Student: The target is the RcsF protein from Colwelliaceae: MKKILVTLSILSLYGCSTLSVDTNLGRHVDRAIRASVVEEFSHSEIFSMNARALGPVETDYCQLNISEPMPSKKSLHKTLKAETQFLGGNAIVYDECKTSTGYFDCKKYVRCRAIAYLVSYP

The starting minibinder is: QPPFDLDDEEIAYLMSRAFNDDEAYAAFREALAANGGSLDRKEMLDFFRRYFRENPEVLARALQ

Tutor: Nothing here is measured in a lab: the structures are computed, and each effect is judged by how a model rates the interface.

Student: The first trial is I11S, in the binder's first helix, where the isoleucine just grazes the target's F47. What happens?

Tutor: It is predicted to be tolerated, with no gain, so the starting sequence remains the working design. S11 and the binder's D8 now lie against F47, while the binder's M44 loses that contact. The isoleucine apparently contributes little.

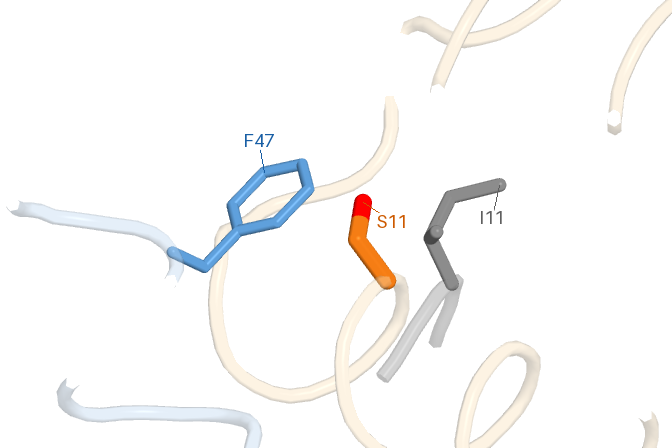
I11S beside the target's F47, with the old side chain gray, the new one orange and target residues blue. Each close-up shows one of several predicted models, with close polar atoms joined by dashes; the text goes by what most predictions agree on, which may be fewer bonds.

Student: What about Y25S? That tyrosine, in helix 2, rests on the target's P56 and R113.

Tutor: The ranking is about the same, and the tyrosine stays. Serine hardly reaches P56, and the binder's N20 loses hold of the target's K98, yet neither the ring nor that contact seems essential.

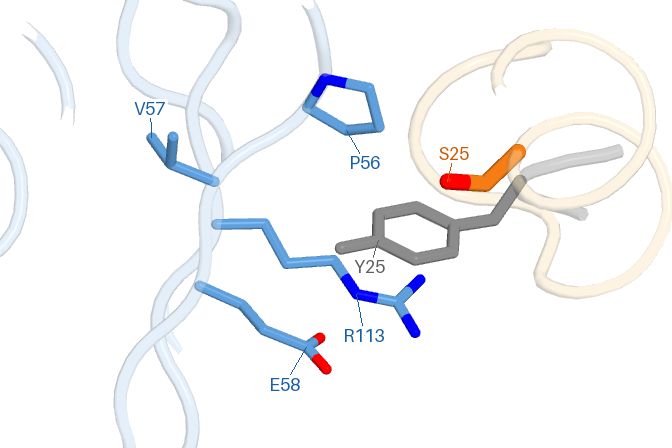
Y25S with the target's P56, V57, E58 and R113.

Student: And G37N, at a loop glycine that brushes the target's A53 and L54?

Tutor: That ranks worse and is dropped. The model cannot place the binder reliably, so there are no contacts to interpret. The loop may need a backbone shape that glycine adopts most easily.

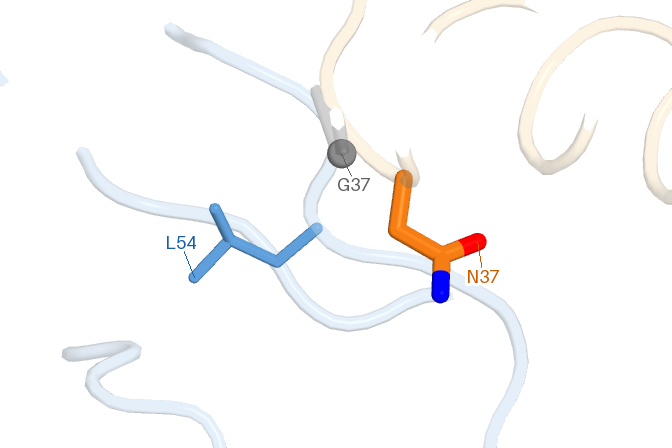
G37N near the target's L54.

Student: How does Y25W fare, with a larger ring where tyrosine meets the target's P56 and R113?

Tutor: It scores level with the working design and is not kept. Tryptophan holds both contacts and adds the target's V57. Since serine does equally well, size seems to matter little here.

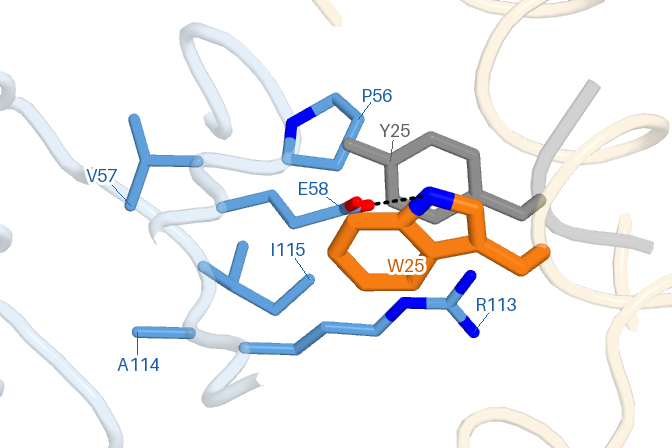
Y25W with the target's P56, V57, E58, R113 and I115.

Student: Next is S38W. This loop serine lies against the target's R52 and hydrogen-bonds to it through both backbone and side chain.

Tutor: A large predicted loss, with no dependable arrangement of the complex. Tryptophan removes the hydroxyl and may be too bulky for the spot.

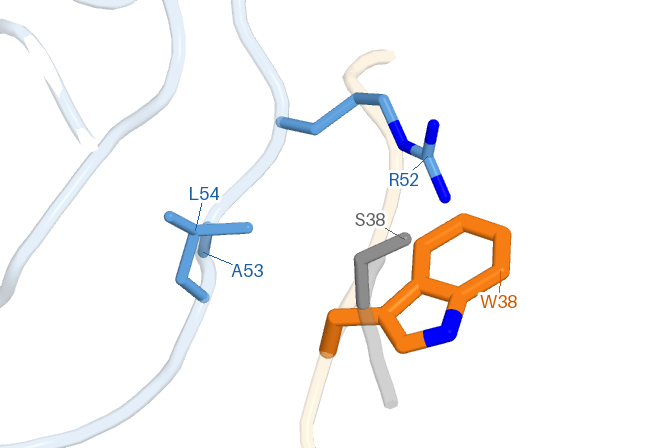
S38W with the target's R52, A53 and L54.

Student: Then S38E, which puts a negative charge where serine bonds to the target's R52?

Tutor: It scores far below the working design, again without a trustworthy pose. Glutamate can pair with arginine, but the binder's D40 and E43 already do that, and a longer side chain may not fit.

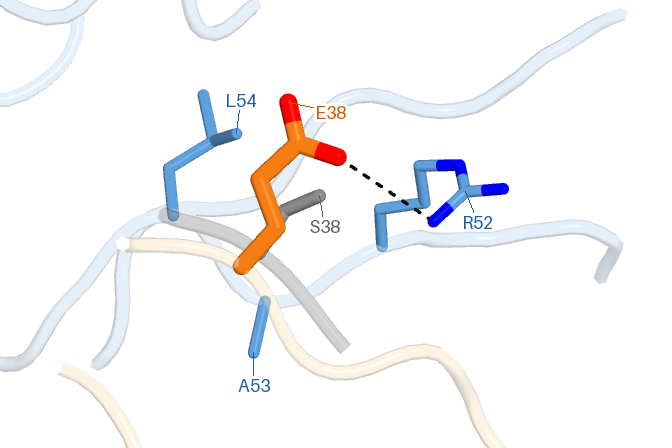
S38E with the target's R52, A53 and L54.

Student: And S38I, a branched hydrophobic residue in place of that partner of the target's R52?

Tutor: It also ranks far worse and leaves the binder's placement uncertain, so S38 stays. All three replacements are bigger than serine and lack its hydroxyl. Size, hydrogen bonding or both could be responsible.

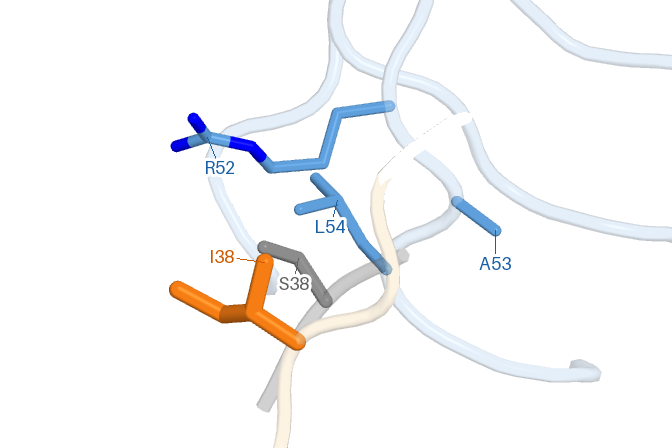
S38I with the target's R52, A53 and L54.

Student: What does A12V do? The alanine, in helix 1, sits against the target's H43 and F47.

Tutor: It gives a predicted gain and joins the working design. Valine touches the same two residues, and its extra methyl groups probably fill the space against their rings more fully.

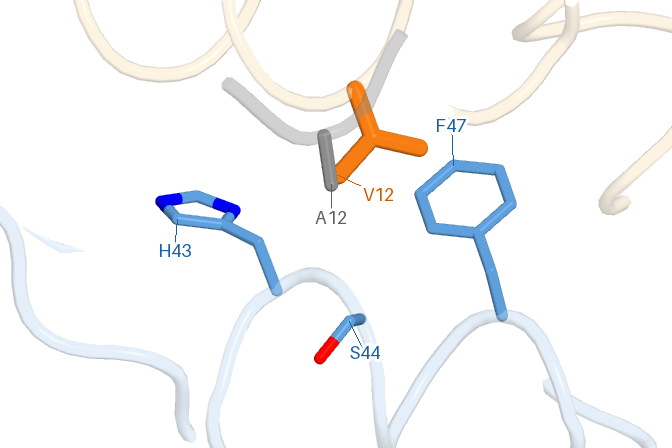
A12V with the target's H43, S44 and F47.

Student: Now L32V, in helix 2, where leucine contacts the target's L54 and G55.

Tutor: This scores above the A12V design, so both mutations are carried forward. Valine keeps those contacts, while the binder's F28 reaches the target's I115 and the binder's Y25 hydrogen-bonds to the backbone of the target's V57. The shorter side chain may let the helix settle closer to the target's strands.

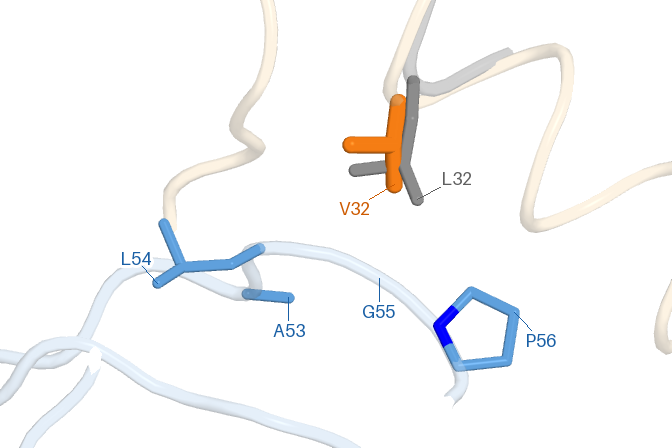
L32V with the target's A53, L54, G55 and P56.

Student: What about A24G, at a helix 2 alanine with no consistent target contact?

Tutor: The ranking holds steady, and alanine is retained. Glycine makes no steady contact either. The binder's F19 loses the target's H43, and the new bond to the target's V57 disappears, evidently at little cost.

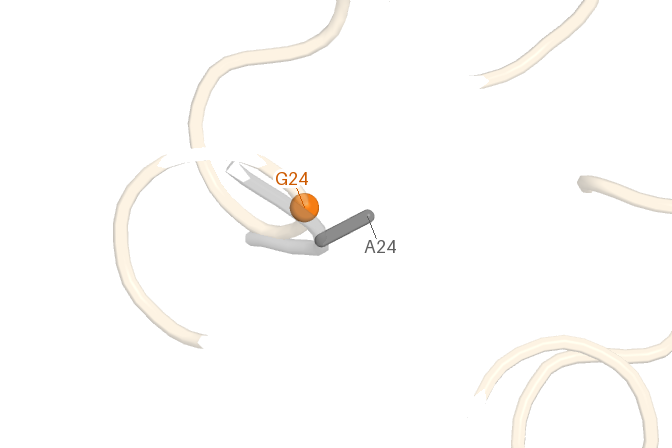
A24G, with no target residue near enough to be drawn.

Student: In helix 3, L45 leans on the target's F47. How does L45W come out?

Tutor: It is predicted to be damaging and is set aside. Tryptophan still meets F47, and the binder's D8 gains a contact there, but the binder's M15 loses one. The bond to the target's V57 also goes. The big ring may crowd the residues sharing F47.

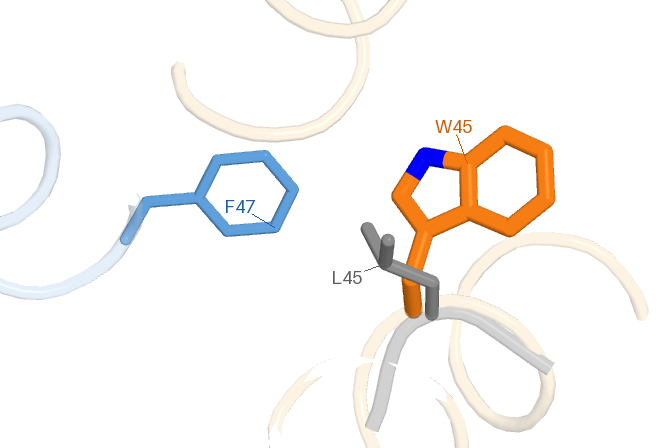
L45W beside the target's F47.

Student: And D22E? That helix 2 aspartate forms salt bridges with the target's R111 and R113.

Tutor: Neither a predicted gain nor a loss, so D22 remains. Glutamate keeps both bridges, though the bond to the target's V57 is again absent. The flexible arginines can presumably accommodate an acid of either length.

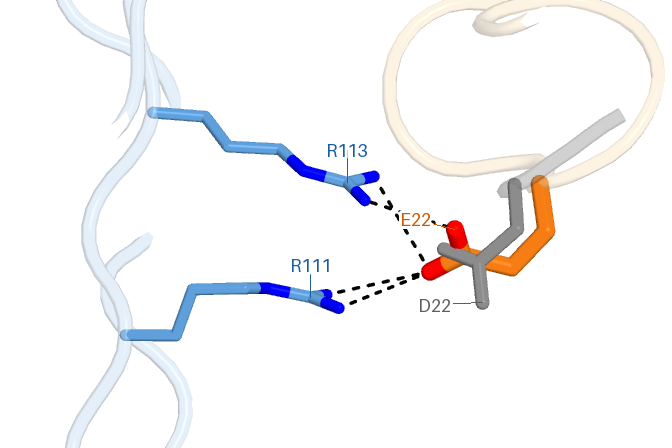
D22E with the target's R111 and R113.

Student: F28Y adds a hydroxyl to a helix 2 ring that lies on the target's G55, P56 and I115. What follows?

Tutor: It ranks far worse and is discarded. Tyrosine keeps P56 and I115 but loses G55. Elsewhere, the binder's V32 leaves the target's L54, the binder's D40 loses its salt bridge to the target's R52, and the bond to the target's V57 goes. A snug, nonpolar site with no room for a hydroxyl would explain such widespread disruption.

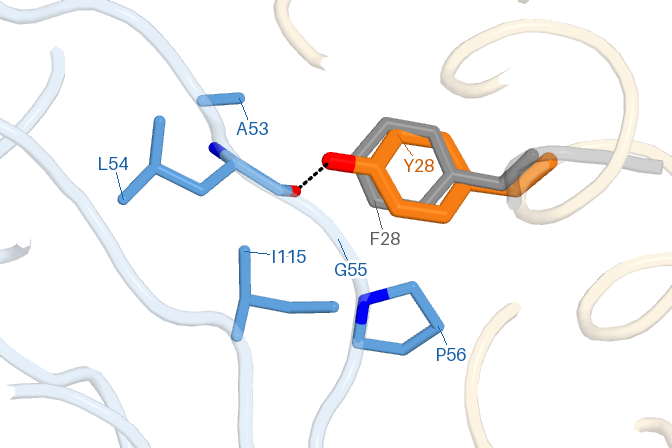
F28Y with the target's A53, L54, G55, P56 and I115.

Student: What if that ring on the target's G55, P56 and I115 gives way to arginine, F28R?

Tutor: The predicted loss is large, and no reliable pose emerges, so F28 stays. Burying a charge is costly, and together with tyrosine this suggests the site rejects longer side chains with polar tips.

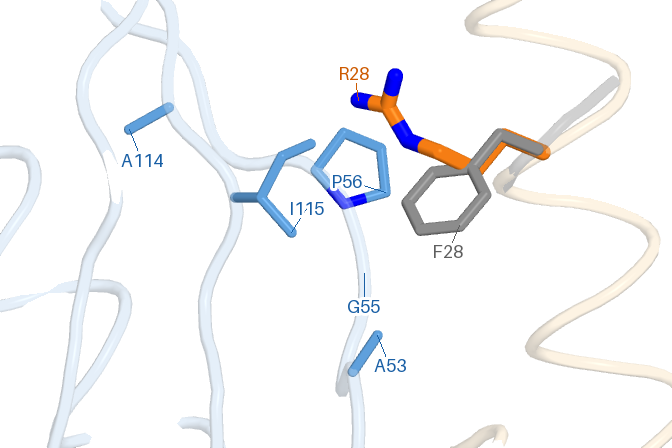
F28R laid onto the earlier design's pose, with the target's A53, G55, P56, A114 and I115.

Student: How about L45I, again at the leucine touching the target's F47?

Tutor: It is predicted to be tolerated, but brings no improvement and is not adopted. Isoleucine maintains the contact. Set beside tryptophan, it suggests that a medium-sized aliphatic residue suits this position, whatever its branching.

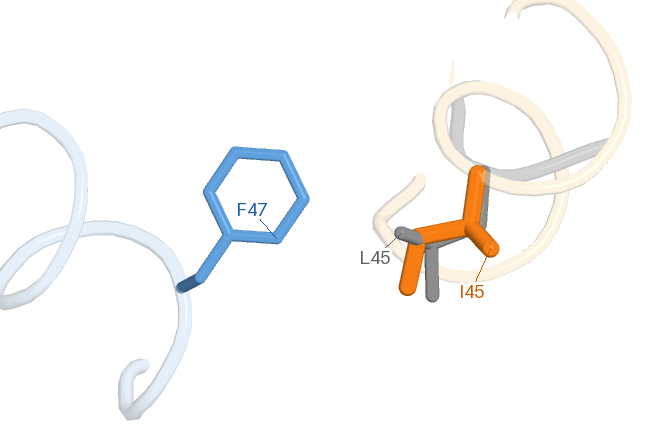
L45I beside the target's F47.

Student: Then R41N, in helix 3. The arginine rests on the target's F47 and hydrogen-bonds to its backbone.

Tutor: This is predicted to be advantageous and enters the working design. Asparagine still rests on F47, but bonds instead to the backbone of the target's I46 and M49. Its short amide probably fits the end of that target helix well, with less flexibility to give up than arginine.

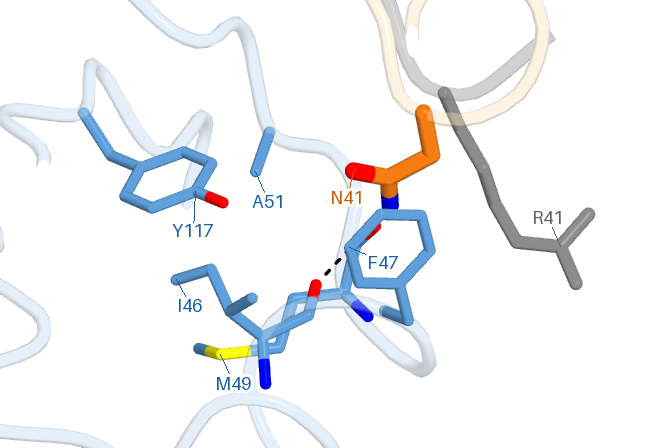
R41N with the target's I46, F47, M49, A51 and Y117.

Student: And Y25K? In the working design, the tyrosine touches the target's P56, E58 and R113.

Tutor: It scores far below that design and is rejected. Lysine still touches P56 and R113 and forms a salt bridge with E58, but it brings a positive charge close to R113. The binder's F19 loses its contact with the target's D95 and its backbone bond to R113, and the binder's D22 loses its bridge to the target's R111. Since uncharged serine and tryptophan are tolerated in the starting design, repulsion is the likely cause.

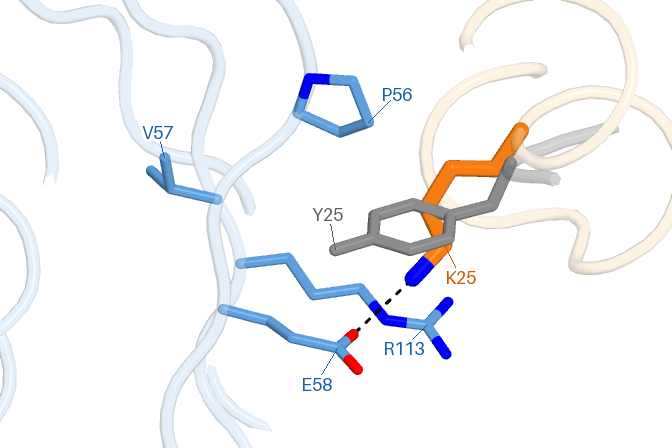
Y25K with the target's P56, V57, E58 and R113.

Student: Which design is best overall?

Tutor: The one carrying A12V/L32V/R41N, which ranks far better than the start and has a confidently predicted interface: QPPFDLDDEEIVYLMSRAFNDDEAYAAFREAVAANGGSLDNKEMLDFFRRYFRENPEVLARALQ

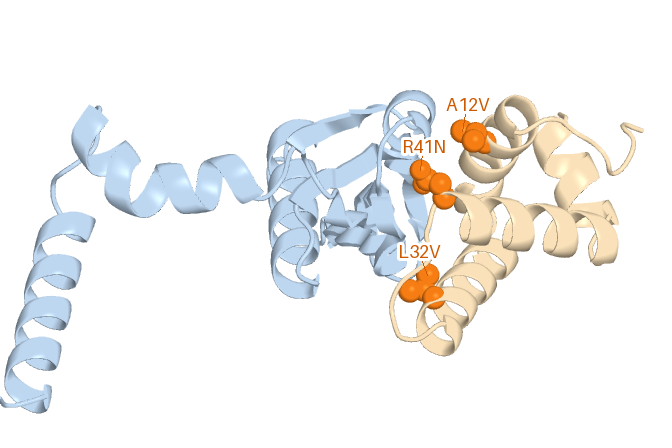
The final complex, with the target pale blue, the binder pale orange and the side chains that differ from the start as orange spheres.

Student: So what does this target want from a binder?

Tutor: The predictions favor closely fitted nonpolar side chains on two patches. Around the target's H43 and F47, that means valine at binder position 12 and leucine or isoleucine at 45, alongside M15, F19 and M44, which are untested. Over the target's L54 to P56 and I115, it means phenylalanine at 28 and valine at 32.

For the polar contacts, they favor asparagine at binder position 41 against the target's backbone, and either acid at 22 facing the target's R111 and R113. The binder's loop does best with G37 and S38 intact, in a region where its L39 bonds backbone to backbone with the target's A53, and its D40 and E43 pair with the target's R52.

Binder positions 11 and 24 appear forgiving, as does 25 with the uncharged residues tried. The predictions argue against a positive charge at 25, a polar tip at 28, and larger side chains at 37, 38 or 45.